Fitting a minibinder to the protein component of ribonuclease P

How can a small helical protein grip a surface where positively charged lysines and arginines surround nonpolar side chains on a β-sheet? It has to cover the oily part while leaving the charged and polar groups with partners or access to water. The target here is the ribonuclease P protein component from Chloroflexota, and the binder has 74 residues. All structures and binding outcomes below are computational estimates, and none has been measured.

Target sequence: MQKRFRLTRTDDFKRVRQTGKSFAHPLVVLVIQAHDSKEHLKIGITAGKTVGIAVHRNRAKRLLREAMRMLIPNIASGYDLILVARQKLVTASLTDTRSALINLFQRANLLTKLDD

Starting binder: MSDLSDEEKLEILAAFFDIREMLENGMSKEEIVDTMLKLGGFSKKQVRRILAAALKGEAPRGFKEFWKLIEKAQ

Computed backbone of the complex, before any changes:
Amino acid sequence: MQKRFRLTRTDDFKRVRQTGKSFAHPLVVLVIQAHDSKEHLKIGITAGKTVGIAVHRNRAKRLLREAMRMLIPNIASGYDLILVARQKLVTASLTDTRSALINLFQRANLLTKLDD
Amino acid sequence: MSDLSDEEKLEILAAFFDIREMLENGMSKEEIVDTMLKLGGFSKKQVRRILAAALKGEAPRGFKEFWKLIEKAQ
């Protein structure tokens, strides 16, 4: 995932946590918050502690970053997003991870046309 | 729980949904606590509080409502 889309500031995580809507999938939780700038899109990725040891946490985060890299062109701008890996993501494929994210973005009404 | 970082609070949200799934799959409270302690990352007190929140109600629509549910749980 390109660095310009990464949500990295602690204060940004706090803002999304305090006011964001949440959507759950068996593999990942999505938290979203609208941003004042309609061109803005930043994505934070973390792994829940139930994911386990550091190797598993890093794998889960890498899976999410790679799946997001492919999906960013299809995501509506104007939002801050946080993805929280759940325990089951540790054993998921990239295909399963992408499907989970598509499900979440559809439910959040953030998915633009995929056939475009 | 009152001095947690924002990232830690989001990790609790993920754990909340993990525990709800364990409950839906028929795991007992003792089995859930043991499982969560083996996975690590939370104290027994934290696990019991998250479990209590999961037992009380529906999935919250947003993080603010979720955190209120955690704060009420004992």
């Amino acid at each position: 995932m390109q660095k310009r889309f990464r949500l990295t500031r602690t204060d940004d995580f706090k803002r999304v946590r305090q006011t964001g809507k949440s959507f759950a999938h068996p593999l990942v939780v999505l938290v979203i918050q609208a941003h004042d700038s309609k061109e803005h899109l930043k994505i934070g990725i973390t792994a829940g502690k139930t994911v386990g040891i550091a190797v598993h946490r890093n794998r889960a985060k890498r899976l999410l970053r790679e799946a997001m890299r492919m999906l960013i062109p299809n995501i509506a701008s104007g939002y801050d997003l946080i993805l929280v890996a759940r325990q089951k993501l540790v054993t998921a494929s990239l295909t399963d991870t992408r499907s989970a994210l598509i499900n979440l973005f559809q439910r959040a009404n953030l998915l633009t046309k995929l056939d475009d | 729980m009152s001095d947690l970082s924002d990232e830690e609070k989001l990790e609790i949200l993920a754990a909340f949904f993990d525990i709800r799934e364990m409950l839906e799959n028929g795991m007992s409270k003792e089995e859930i606590v043991d499982t969560m302690l083996k996975l690590g990352g939370f104290s027994k007190k934290q696990v019991r509080r998250i479990l209590a929140a999961a037992l009380k109600g529906e999935a919250p629509r947003g993080f603010k409502e979720f955190w209120k549910l955690i704060e009420k749980a004992q």

Each round makes changes to the working design, meaning the best binder so far.

What does L10Y/E11H/E71K do in round 1? In the binder's first helix, Leu10 rests against target Arg17 and Ile82, while Glu11 meets target Gly48 and Lys49 and forms a salt bridge with Arg57. Binder Glu71, in helix 4, has no consistent partner on the target. The variant scores below the starting design and is dropped. Its placement is uncertain, so contacts cannot explain the loss.

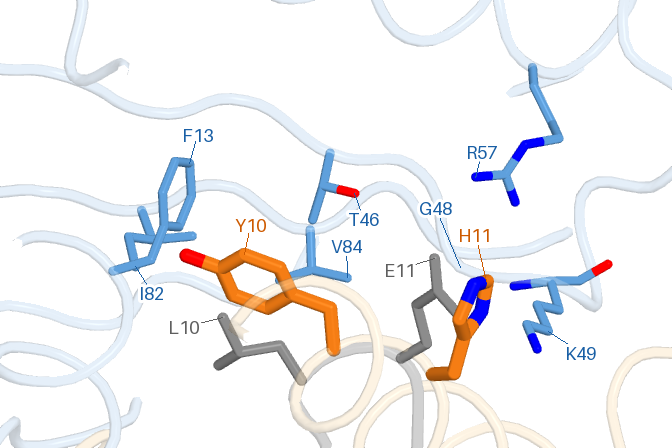
L10Y/E11H is overlaid on the earlier pose near target Lys49, Arg57 and Ile82, with old side chains gray, new ones orange and target residues blue. Each close-up shows one of several predicted models, with close polar atoms joined by dashes; only those that persist from model to model count as bonds in the text.

How does E7M/E8I fare in round 2? Both positions lie in helix 1, where Glu7 hydrogen-bonds to target Thr46 and Glu8 pairs with target Lys49. Predicted affinity falls. No reliable structure emerges, but removing two acids beside a basic surface plausibly costs attraction.

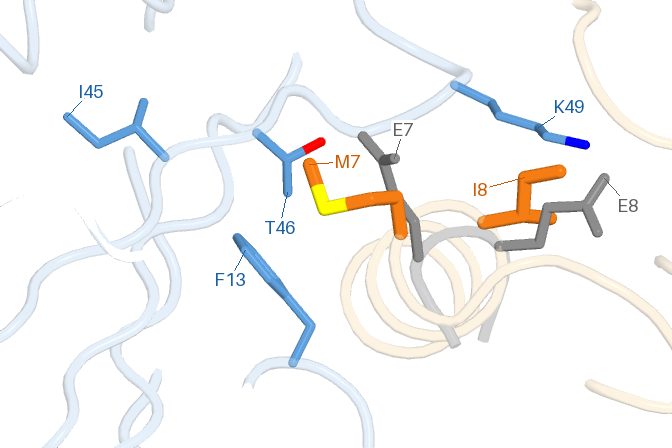
E7M/E8I is shown with target Phe13, Ile45, Thr46 and Lys49.

What follows from L10Y/G62S/F63M in round 3? Binder Leu10 touches target Arg17 and Ile82, and the binder's loop residue Gly62 grazes target Gly20, Lys21 and Ser22. Phe63, in binder helix 4, lies against target Arg17 and shares a backbone hydrogen bond with Gly20. The modelled interface is about as good as before, so nothing is kept. Tyr10 hydrogen-bonds to the backbone of target Phe13 and Arg17 and reaches Val31 and Val84, while Met63 adds packing against target Gly20 and Val31. Extra contacts evidently do not guarantee a better prediction.

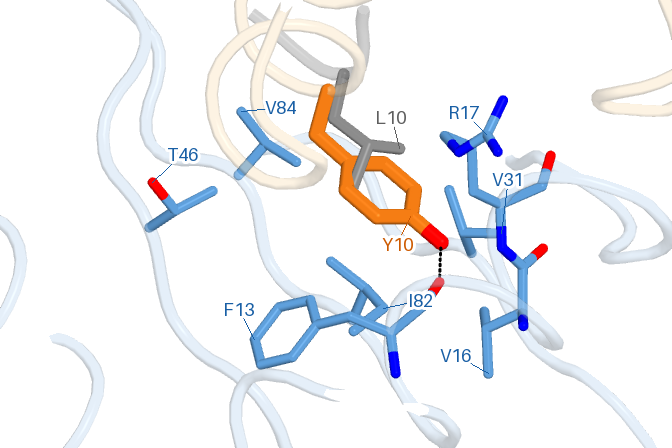
L10Y is shown among target Phe13, Arg17, Val31, Ile82 and Val84.

Where does A15K/E21D/F42Y lead in round 4? In binder helix 1, Ala15 skims target Thr50 and Glu21 forms salt bridges with target Arg86 and Lys88. The binder's loop residue Phe42 leans on target Lys49. Predicted affinity hardly moves, and the working design stays. The pose is too uncertain to show what the new side chains do.

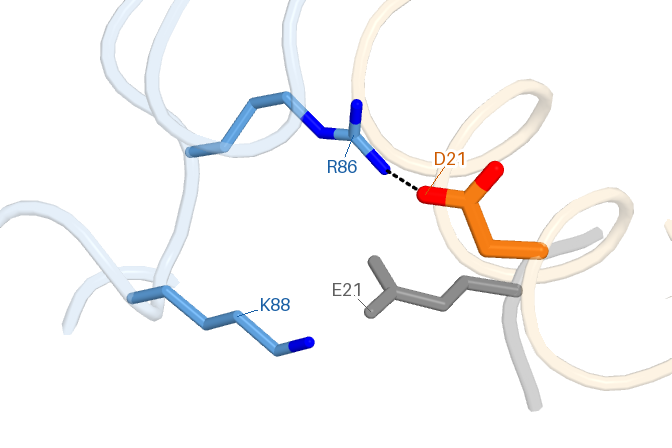
E21D is shown beside target Arg86 and Lys88.

What is the effect of A14I/F63V in round 5? Ala14, in binder helix 1, sits against target Val84, and binder Phe63 contacts target Arg17 and Gly20. The modelled interface deteriorates, with no dependable pose. Isoleucine may crowd the sheet, or valine may be too short to cover target Arg17.

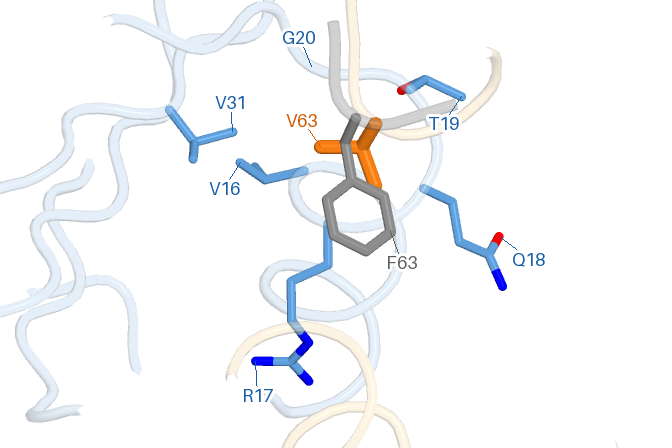
F63V is shown near target Arg17, Gly20 and Val31.

And A14F/L39D, in round 6? Binder Ala14 touches target Val84, and Leu39, in binder helix 2, touches target Thr50. This pair scores below the working design and cannot be placed with confidence. Limited room at position 14 would fit both this round and the previous one, although lost packing at position 39 could also be responsible.

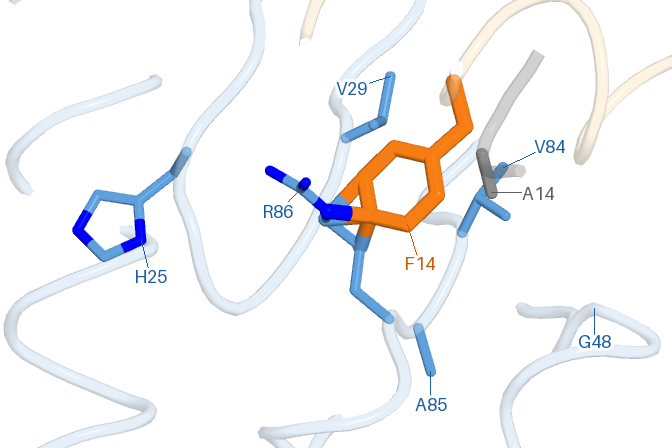
A14F is shown with target Val29, Val84, Ala85 and Arg86.

What comes of F17L/E21F in round 7? Phe17, in binder helix 1, covers target Ala24 and Val29 and makes a backbone hydrogen bond to Arg86. Binder Glu21 pairs with target Arg86 and Lys88. The result is a fall in predicted affinity. The geometry is unresolved, but phenylalanine cannot form salt bridges, and leucine may cover the nonpolar patch less well.

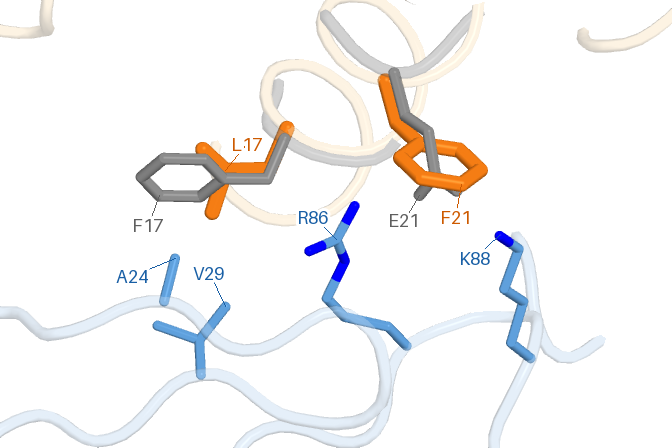
F17L/E21F is overlaid on the earlier pose beside target Ala24, Val29, Arg86 and Lys88.

How does L10Y/E11H/G62S compare in round 8? Binder Leu10 contacts target Arg17 and Ile82, binder Glu11 contacts target Gly48, Lys49 and Arg57, and binder Gly62 brushes target Gly20 through Ser22. The modelled interface improves greatly, and this becomes the working design.

Tyr10 hydrogen-bonds to the backbone of target Phe13 and Arg17 and nestles among those residues, Val31, Ile82 and Val84. His11 gives up the salt bridge, hydrogen-bonds to target Thr46 and lies along Ala47 and Gly48. Ser62 remains peripheral. Target Thr50 gains contact with binder Phe42 but loses its contact with binder Met36 and its hydrogen bond to binder Asp18. The two new rings probably suit the site because they combine packing with hydrogen bonding. Yet both are present in round 1, with E71K instead of G62S, and the contacts do not explain the difference. Credit belongs to the combination.

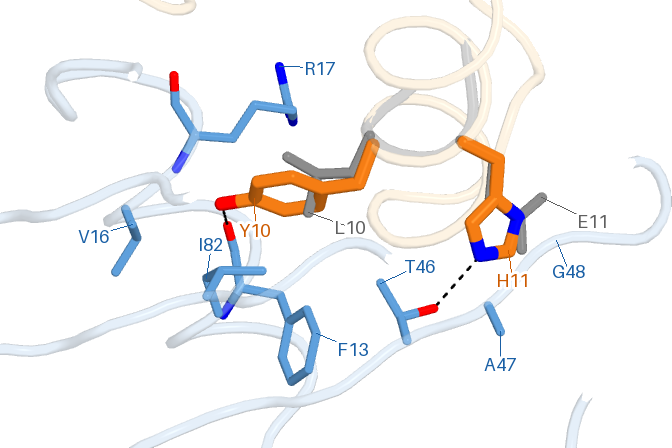
L10Y/E11H is shown with target Phe13, Arg17, Thr46, Gly48 and Ile82.

What does D6E/Y10R/F17Y bring in round 9? Asp6, in binder helix 1, touches target Lys14 and pairs with Arg17. Binder Tyr10 sits between the target's helix and sheet, and binder Phe17 covers target Ala24 and Val29. Predicted affinity falls sharply, and no trustworthy pose remains. One likely cause is Arg10, which brings positive charge to a largely nonpolar spot beside target Arg17.

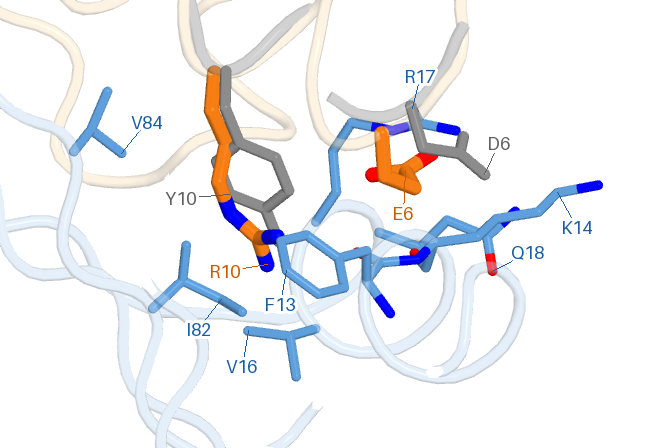
D6E/Y10R is overlaid on the earlier pose near target Phe13, Lys14, Arg17 and Ile82.

What about A14P/E21Q/F42Q in round 10? Binder Ala14 now only skims target Val29 and Val84 through Arg86. Binder Glu21 pairs with target Arg86 and Lys88, and binder Phe42 rests on target Thr50. The variant scores far below the working design. Its placement is unclear, but proline may distort helix 1, and the glutamines remove a charge and an aromatic ring.

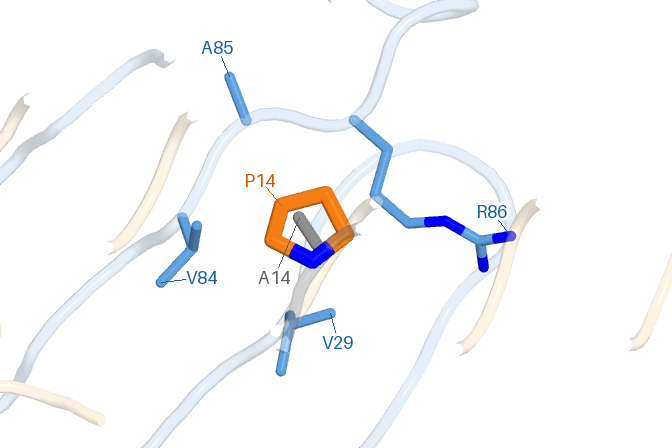
A14P is overlaid on the earlier pose by target Val29, Val84, Ala85 and Arg86.

How does round 11, D6N/F63P, turn out? Both old binder residues engage target Arg17, Asp6 by a salt bridge and Phe63 by packing, and Phe63 also bonds to the backbone of target Gly20. The modelled interface deteriorates severely, leaving no reliable pose. Asparagine lacks the charge and proline lacks a backbone NH to donate, so either could plausibly loosen this region.

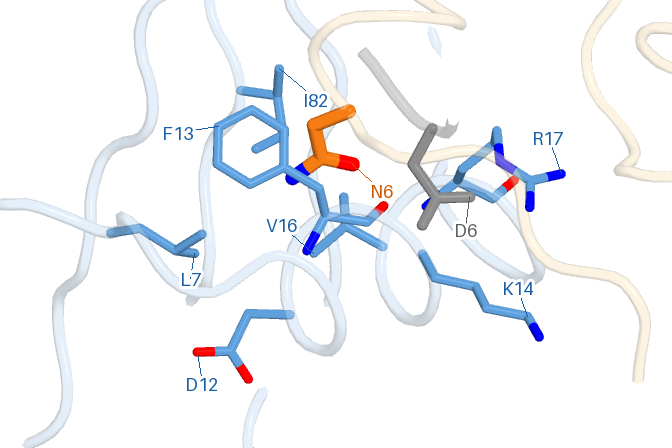
D6N is overlaid on the earlier pose near target Phe13, Lys14 and Arg17.

What happens with L13K/P60Y/F63N in round 12? Leu13, in binder helix 1, touches target Val29, the binder's loop residue Pro60 grazes target Ser22, and binder Phe63 meets target Arg17 and Gly20. There is a large fall in predicted affinity. With the new contacts unknown, a reasonable guess is that polar side chains poorly replace the nonpolar packing at positions 13 and 63.

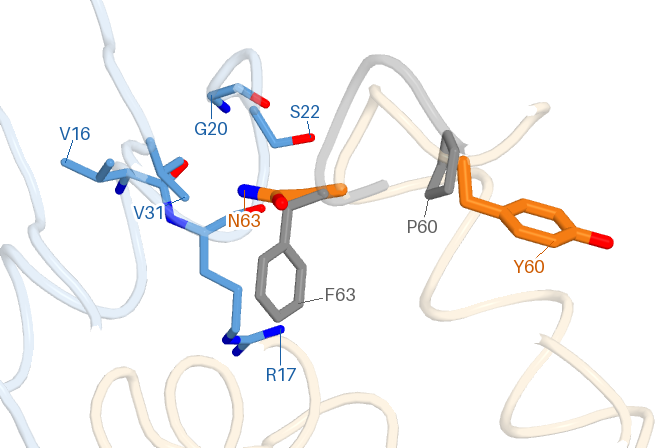
P60Y/F63N is overlaid on the earlier pose with target Arg17, Gly20, Ser22 and Val31.

Where does L39V/G40N/F63Y stand in round 13? Binder Leu39 lies against target Thr50 and Gln87, Gly40 in the adjoining loop brushes target Lys49 and Thr50, and binder Phe63 covers target Arg17. It scores far below the working design, without a clear pose. Valine is a poorer helix former, the loop may need glycine's flexibility, and the added hydroxyl may not fit, but these possibilities cannot be separated.

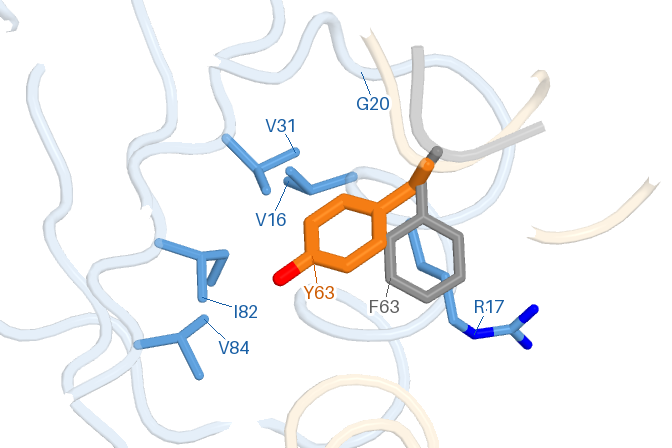
F63Y is overlaid on the earlier pose near target Arg17, Gly20, Val31 and Ile82.

What results from H11L/R61Q in round 14? Binder His11 hydrogen-bonds to target Thr46 and lies along Thr46 through Gly48. The binder's loop residue Arg61 pairs backbone to backbone with target Ser22. Predicted affinity falls. Gln61 preserves the backbone bond, and Leu11 keeps the packing but loses the hydrogen bond. That loss is the likeliest reason, and new contacts by binder Asp6 and Ala14 apparently do not compensate.

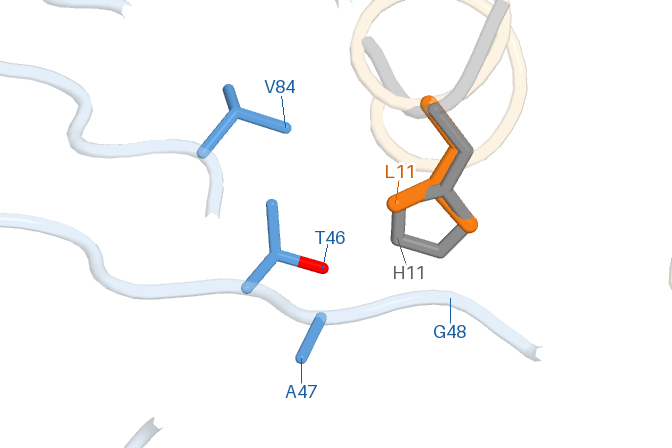
H11L is shown with target Thr46, Ala47, Gly48 and Val84.

How does L39R/R61G perform in round 15? Binder Leu39 contacts target Thr50 and Gln87, and binder Arg61 holds target Ser22 through its backbone. The variant scores above the working design and replaces it. Arg39 keeps both contacts, Gly61 adds a further hydrogen bond from its backbone to target Ser22, and binder Met36 regains target Thr50. Glycine may let the loop settle against the target's strand while arginine's long chain stands in for leucine, though neither change is tested alone.

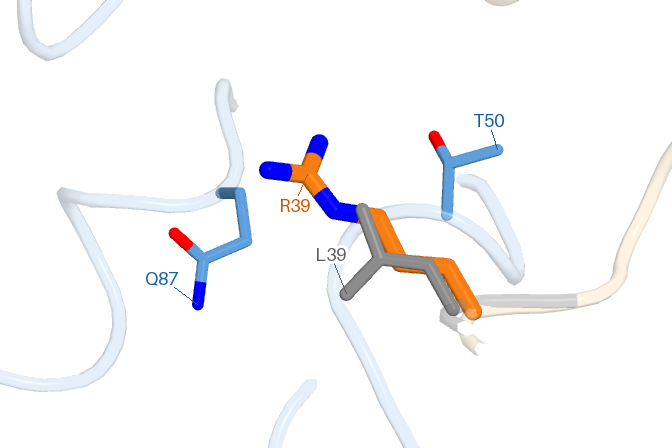
L39R is shown beside target Thr50 and Gln87.

What does K9R/E21D/F63M do in round 16? Lys9, in binder helix 1, touches target Arg17 despite their like charges. Binder Glu21 pairs with target Arg86 and Lys88, and binder Phe63 meets target Arg17 and Gly20. Predicted affinity rises, and all three changes are kept.

Arg9 sits much as lysine does, and Asp21 retains only the bridge to target Arg86. Met63 keeps the old contacts and adds packing against target Gly20 and Val31, while binder Trp67 now touches target Arg17 and hydrogen-bonds to its backbone. Flexible methionine may help helix 4 settle. However, F63M and E21D each appear in an earlier round with no net gain, so the benefit may depend on the surrounding sequence.

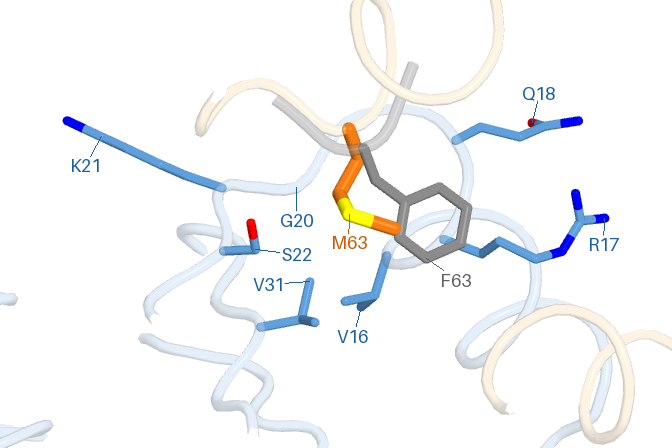
F63M is shown among target Arg17, Gly20, Ser22 and Val31.

The best design overall comes from round 16. It carries K9R/L10Y/E11H/E21D/L39R/R61G/G62S/F63M, scores far above the start and has a confidently predicted interface.

Final binder: MSDLSDEERYHILAAFFDIRDMLENGMSKEEIVDTMLKRGGFSKKQVRRILAAALKGEAPGSMKEFWKLIEKAQ

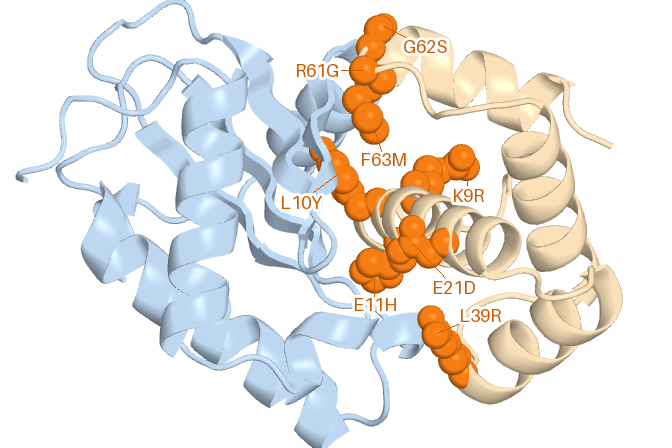
The whole final complex is shown with the target pale blue, the binder pale orange and side chains that differ from the start as orange spheres.

What, then, does this target want? The predictions favor a first helix that combines packing with hydrogen bonds, with Tyr10 between the target's helix and sheet and His11 along target Thr46 through Gly48, a pair that gains in the company of binder Ser62. Nonpolar Leu13 and Phe17 on the binder cover the area around target Val29. Acids at binder positions 6, 18 and 21 meet target Arg17 and Arg86, and binder Glu7 bonds to target Thr46. Binder Met36, Arg39 and Phe42 supply long or bulky side chains around target Thr50. The backbones of binder Gly61 and Met63 bond to target Ser22 and Gly20, while the large nonpolar side chains of binder Met63 and Trp67 cover target Arg17.

The predictions disfavor variants that strip acids from helix 1, put bulk or proline at binder position 14, place positive charge at 10 or 13, swap His11 for leucine, or put valine, proline, asparagine or tyrosine at 63. Each of these cautions is an inference from changes made in combination.